Designing a nanobody against a Caulobacter DUF3299 protein

The surface covered by this nanobody was a patch of loops, strands and a little helix on a DUF3299 domain-containing protein from Caulobacter. It mixed hydrophobic side chains with acidic ones and exposed backbone. All complexes here were modeled, and the outcomes drawn from them were predictions, not measurements.

Target sequence: MILRRRLLTGAVALAALAPLSRARAHPGGDEQDISRDPMWAVLAATTLSQSPPDYAYQAQYPTEVRRLDGREIEISGFITPLSMERHARQFLLTRYAIDCCPENQPNELVEVLAEQPVLQQKSEQVRLRGRFQVQDNGQVGLLFRLAGAALV

Starting nanobody: QVQLQESGGGLVQAGGSLKLSCTASGLYLKFYAVGWFRQIARKKREFVASISINGGSTNYLDSVKGRFIISRDDAKNTLYLQMNSLKPEDTAVYYCAAAYSLIALTKEELYEYWGQGTQVTVSS

Modelled complex:
Amino acid sequence: MILRRRLLTGAVALAALAPLSRARAHPGGDEQDISRDPMWAVLAATTLSQSPPDYAYQAQYPTEVRRLDGREIEISGFITPLSMERHARQFLLTRYAIDCCPENQPNELVEVLAEQPVLQQKSEQVRLRGRFQVQDNGQVGLLFRLAGAALV
Amino acid sequence: QVQLQESGGGLVQAGGSLKLSCTASGLYLKFYAVGWFRQIARKKREFVASISINGGSTNYLDSVKGRFIISRDDAKNTLYLQMNSLKPEDTAVYYCAAAYSLIALTKEELYEYWGQGTQVTVSS
């Protein structure tokens, strides 16, 4: 595929980069804005509905997901910062990079509570280890938490 | 140090309009559900309007529905409340608030960050 060799320089910017950039086939670069960690397919099997009056998510957690509740897991994904702090203990780990389309759905986000502040970089995936928790709090609309999390 | 700061309040005659703004610092508002509450003199704060991440859903207090419009401009880290057809009953201190949520929340206790409030006074 011709574009794969110089992707989308397109755009110029995309387009014009060309010579310039983007594009995208490059040594050591990240060519995708999606985590390929198989854990995301497991979590994303959670189905969701919203109900009045609060329009809180009502989740149906598959047995496989419920079996992970309380267990230590590892998962790779992208950091989505919640604050402007350079290092933070609370942030989101997401299946898709920040500002990516498609957007992350509720079952493609994990709230991270890290043991130590983590650098809030957005360019590369990180791998985290922590205690996985199913959040059955429909009022907040967050489904998953990784507690006591640390970089692996 | 997260701060939410309201502006745009003031005195207006009944039937008039005001646009409130709430600018966040220290956090990225785009990742938060946000809302407006108001406190009528010496009463508990009451919910007015809320909007989810990306604007996908909104909630309104019944008495303001059709008159008030909540919106967000995430590029400016700012929440708005357009208030039309104002009535003396809308006189209150208006607060903005933000919460970690994918949905528009209506309950005060679910909001983590609060502004200091801006006075809106609607004269007869």

Numbering ran sequentially along each chain, not by an antibody scheme. Initially, the binder's CDR1 loop lay against target residues Thr80 to Met84, while CDR3 reached target Tyr57, Gln90 and Val140. Each variant was compared with its parent, the best design so far.

The predicted effect of G26M/L27F/N59S/T106S was reduced target engagement. In the parent, binder Gly26 made a backbone hydrogen bond with target Met84. The variant could not be placed reliably, so its contacts offered no explanation.

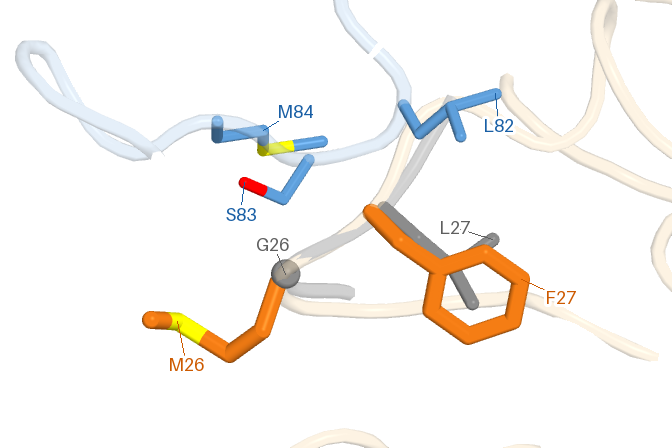
G26M and L27F beside target Leu82, Ser83 and Met84, with old side chains gray, new ones orange and target residues blue. Dashes in these pictures mark polar contacts in a single prediction; the text counts only contacts that most of the models share.

With G26A/N59Y/L102V/T106G, the complex was predicted to form less readily. Binder Leu102 had rested against target Tyr57, Pro106, Leu109 and Gly141. A shorter valine might not span that patch, but no dependable model emerged to separate the four changes.

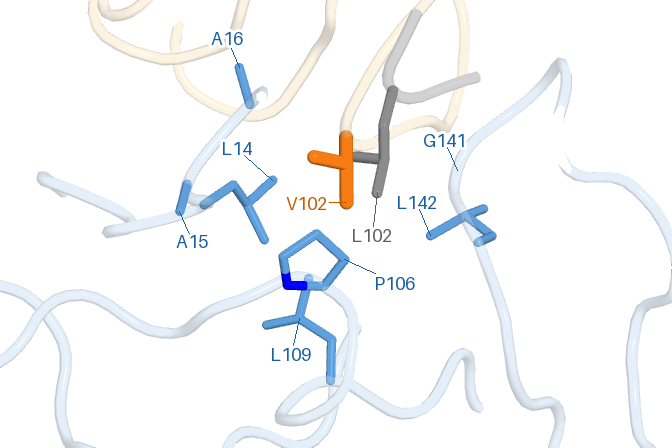
L102V with target Pro106, Leu109, Gly141 and Leu142.

Following S101A/A104P/T106S, the target was expected to be bound worse. Alanine could not supply the hydroxyl through which binder Ser101 had bonded to the backbone of target Val140, and proline may have constrained CDR3. The variant's placement was uncertain.

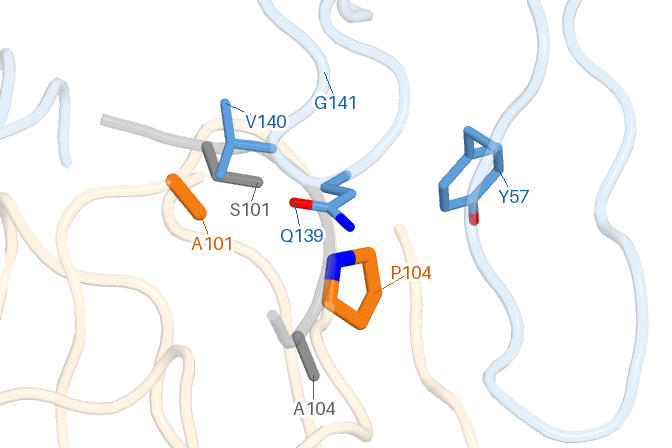
S101A and A104P near target Tyr57 and Val140.

Our calculations indicated that K30R/Y100P/S101I/I103N favored complex formation, and it became the parent. As the binder shifted, its Arg30 formed a salt bridge with target Asp99, which lysine had only grazed. Binder Asn103 kept isoleucine's packing and added hydrogen bonds to the target backbone at Tyr57, Asn137 and Gly138. These gains may have outweighed the bonds lost from binder Tyr100 to target Gln90 and from binder Ser101 to target Val140.

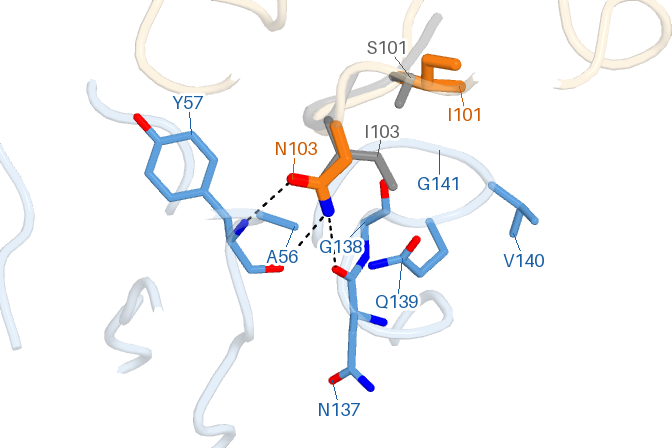
I103N and S101I near target Tyr57, Gly138 and Gly141, with the old binder laid onto the new pose.

Y32H/T106S was expected to strengthen the complex greatly, and both changes were carried forward. Binder His32 still leaned on target Leu82 but lacked tyrosine's hydrogen bond to its backbone, while binder position 106 made no lasting contact before or after. The contacts did not explain the gain.

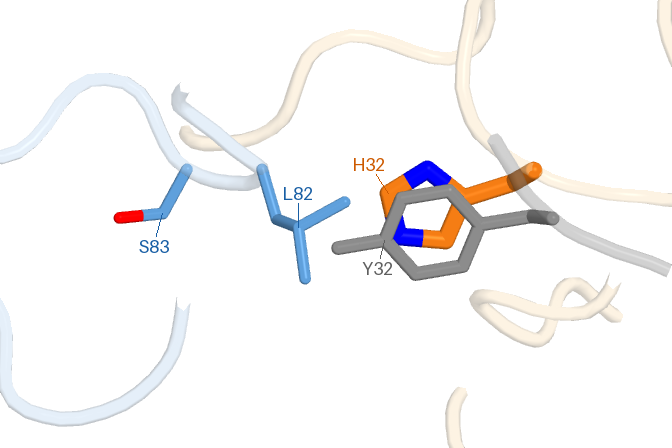
Y32H beside target Leu82 and Ser83.

The computed effect of G26Y/L27F/R30I/I101K was sharply reduced engagement. No reliable arrangement was found. Plausible causes included losing the binder's salt bridge to target Asp99 and putting a charge where binder Ile101 had met hydrophobic target Val140.

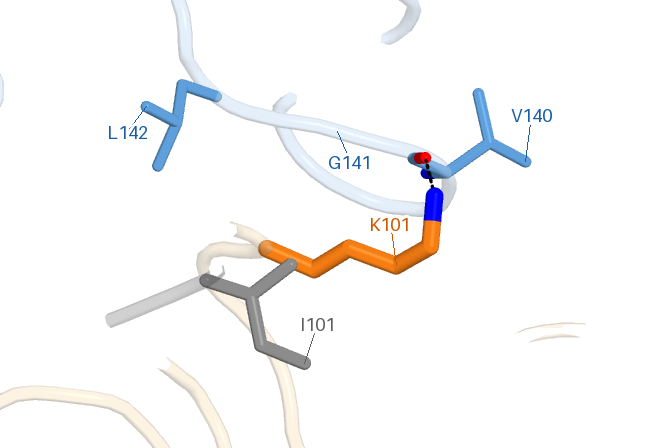
I101K near target Val140, Gly141 and Leu142.

With F31Y/A33T/N103I, the complex was predicted to form far less readily. Binder position 31 kept its packing, and 33 stayed out of contact. Binder Ile103 still touched target Tyr57 but lost asparagine's bonds to the backbone of target Tyr55 and Val140, suggesting that this site rewarded hydrogen bonding.

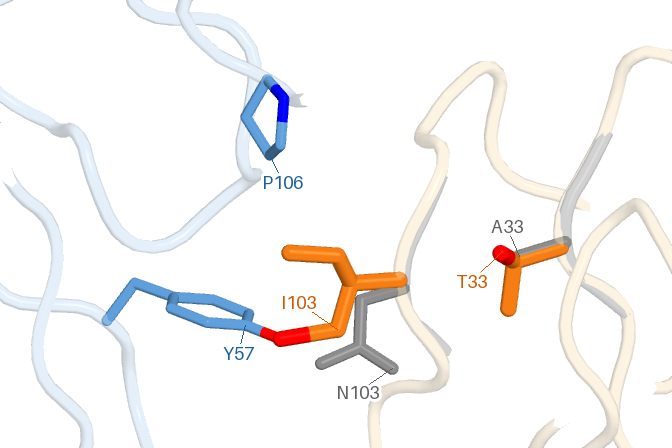
N103I and A33T with target Tyr57 and Pro106, the old binder laid onto the new pose.

Following S57Y, the target was expected to be bound about as well as before, and the parent stayed. Unlike serine, the binder's tyrosine reached target Gln50 and Tyr55, hydrogen bonding to the former as the pose shifted. Added contacts thus did not guarantee a gain.

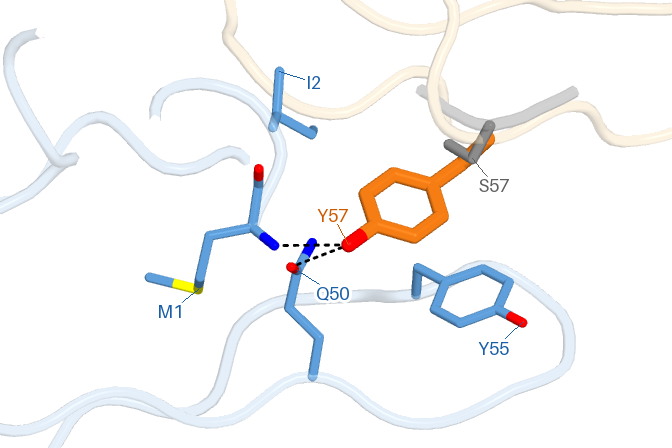
S57Y near target Gln50 and Tyr55.

Our calculations indicated that S57Y/I101A/L105T favored complex formation, making it the parent. Binder Tyr57 again met target Gln50 and Tyr55, binder Ala101 retained contact with target Val140, and binder Thr105 gave up leucine's packing against target Ala56. Binder Asn59 gained hydrogen bonds to target Pro53 and Asp54. Since S57Y alone was neutral, the smaller CDR3 side chains probably contributed, perhaps by letting CDR2 settle.

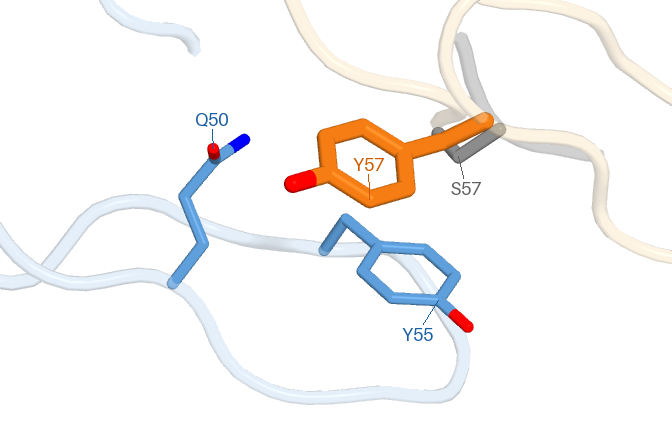
S57Y beside target Gln50 and Tyr55.

Y28P/Y57F/T58S was expected to weaken the complex severely. Binder Tyr28 had covered target Pro81, Ser83 and Met84 and shared a backbone hydrogen bond with target Leu82. Proline, which has no amide hydrogen, lost that bond and some packing. The binder also shifted, and its Phe57 lacked tyrosine's contact with target Gln50.

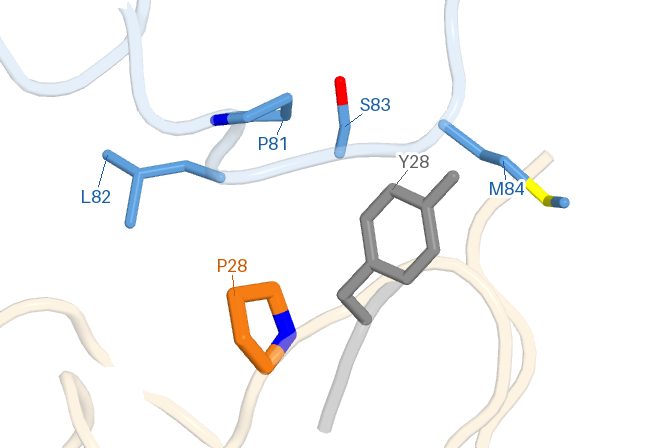
Y28P against target Pro81 to Met84.

The predicted effect of L110D was greatly reduced engagement. Leucine had only brushed target Val140, whereas aspartate pressed against it, probably an unfavorable setting for a charge. The binder moved and lost its salt bridge to target Asp99.

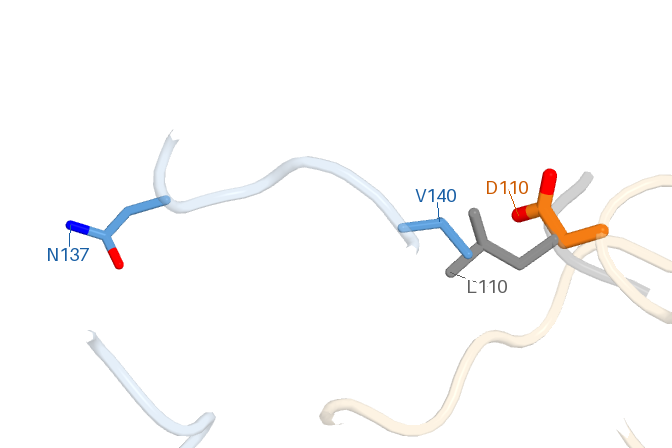
L110D near target Asn137 and Val140.

With S106G, the complex was predicted to form much less readily. In this parent, binder Ser106 held target Asp54 through both side-chain and backbone hydrogen bonds. Glycine kept neither and may have loosened the loop. A position once out of contact had apparently become an anchor.

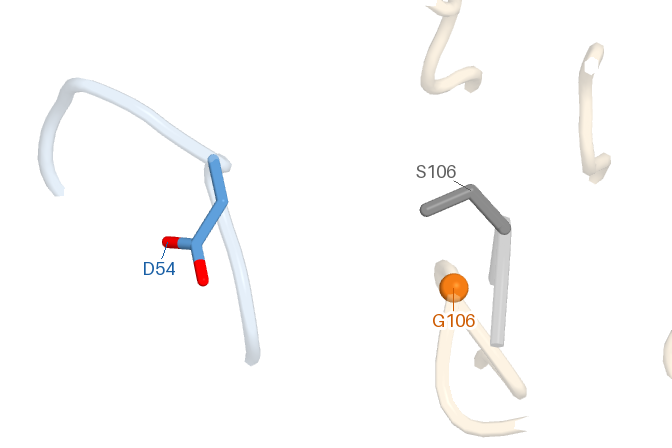
S106G beside target Asp54.

Following Y28N/F31H, the target was expected to be bound far worse. Binder Phe31 had nestled against target Thr80 and Ile98, near the stretch covered by binder Tyr28. Smaller, more polar replacements probably covered this surface poorly, although no trustworthy pose was obtained.

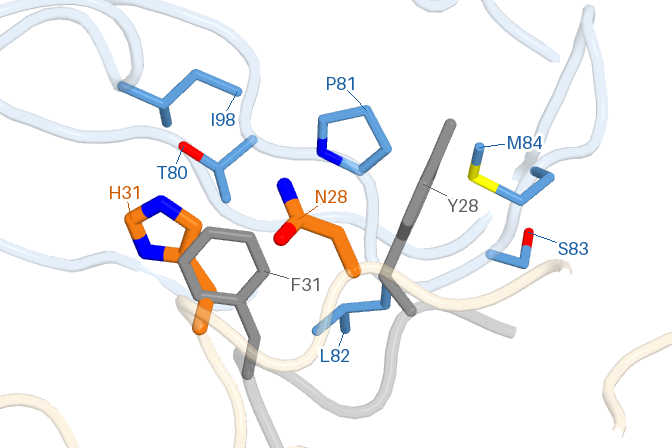
F31H and Y28N with target Thr80 to Met84 and Ile98.

Our calculations indicated that N59F disfavored complex formation. Binder Asn59 had hydrogen bonded to target Asp54 and the backbone of target Pro53. Phenylalanine instead lay against target Asp54 and Tyr55, apparently a poor exchange on this polar loop.

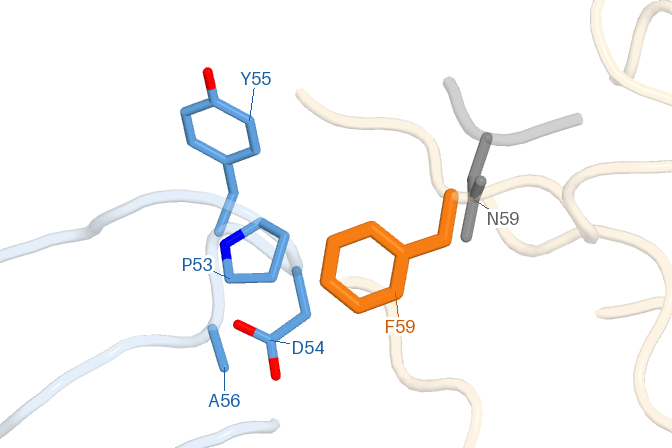
N59F near target Pro53, Asp54 and Tyr55.

G26P/Y57I/S106V/L110I was expected to weaken the complex greatly. Binder Pro26 preserved the backbone bond to target Met84, but binder Ile57 scarcely reached target Gln50 and Tyr55. Binder Val106 lost both bonds to target Asp54, echoing S106G, though no change was isolated.

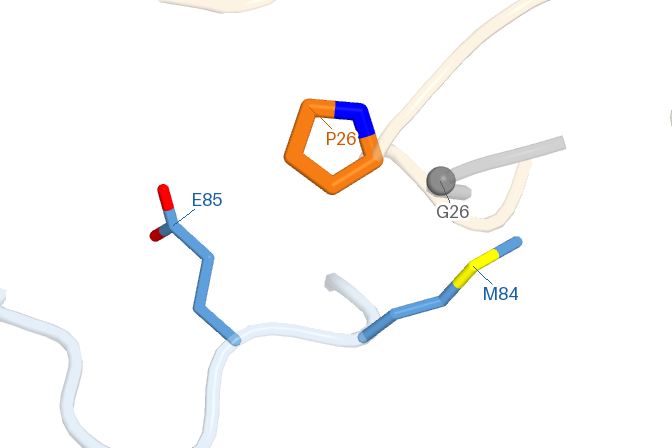
G26P beside target Met84 and Glu85.

The modeled effect of N54D was reduced engagement. Binder Asn54 had hydrogen bonded to target Glu103, whereas the aspartate turned to target Tyr57, possibly repelled by the glutamate. The pose shifted, and binder Asn59 lost its hydrogen bonds.

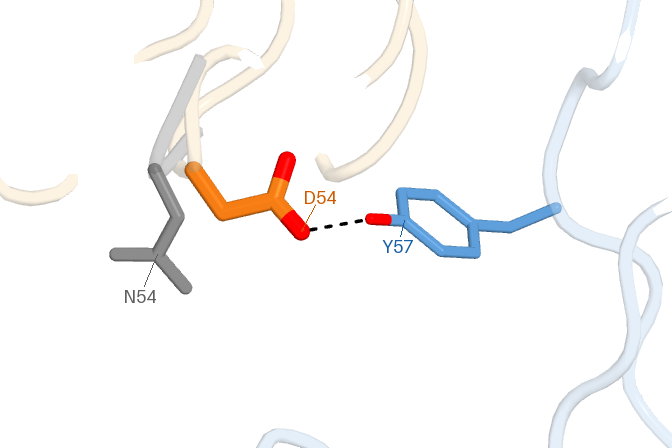
N54D near target Tyr57, with the old binder laid onto the new pose.

With R30Y/N59Y/N103G, the complex was predicted to form far less readily. Binder Tyr30 lost the salt bridge to target Asp99, and binder Tyr59 the bonds to target Pro53 and Asp54. Binder Gly103 surrendered asparagine's packing along target Tyr55 to Tyr57. Any of these losses could have contributed.

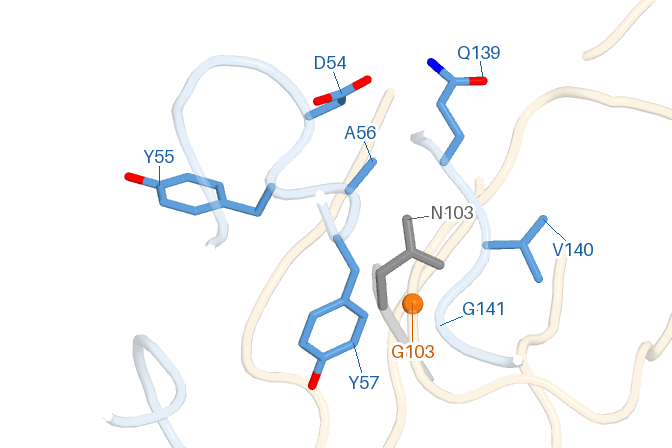
N103G with target Asp54 to Tyr57 and Gly141.

Following P100R, the target was expected to be bound better, and the change was kept. Proline had only skimmed target Val140 and Leu142. The long, positive arginine hydrogen bonded to target Gln90 and formed a salt bridge with target Glu111, which likely explained the gain.

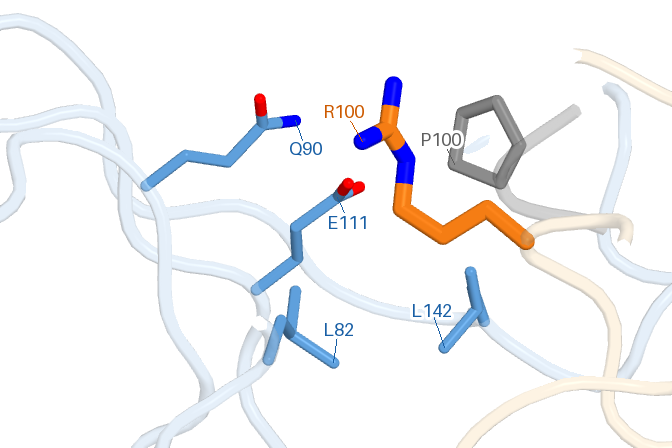
P100R near target Gln90, Glu111 and Leu142.

This variant was the best overall, with a confidently modeled interface and far better predicted binding than the start. It carried K30R/Y32H/S57Y/Y100R/S101A/I103N/L105T/T106S.

Final nanobody: QVQLQESGGGLVQAGGSLKLSCTASGLYLRFHAVGWFRQIARKKREFVASISINGGYTNYLDSVKGRFIISRDDAKNTLYLQMNSLKPEDTAVYYCAAARALNATSKEELYEYWGQGTQVTVSS

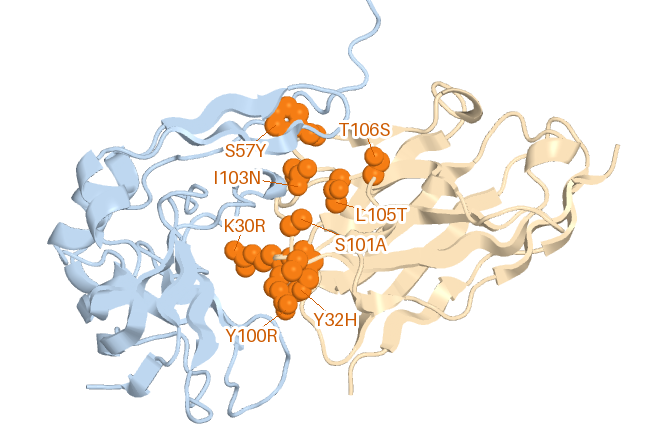
The final complex, with the target pale blue, the binder pale orange and side chains that differ from the start as orange spheres.

The predictions favored a binder with hydrophobic packing surrounded by matched polar contacts. Binder Tyr28 and Phe31 covered the target around Pro81 and Ile98, His32 rested on target Leu82, and Leu102 lay between target Tyr57, Pro106 and Leu142. Arginines at binder positions 30 and 100 suited target Asp99 and Glu111. Binder Asn59, Asn103 and Ser106 supplied compact hydrogen-bonding groups around target Asp54, and a tyrosine at binder position 57 was favored in company with small residues at 101 and 105.

The predictions disfavored aspartate at binder positions 54 and 110, phenylalanine at 59 and glycine at 106, each tested alone. Less directly, combined changes argued against giving up the binder's large aromatic rings at 28 and 31, its charge at 30, its leucine at 102 or its amide at 103.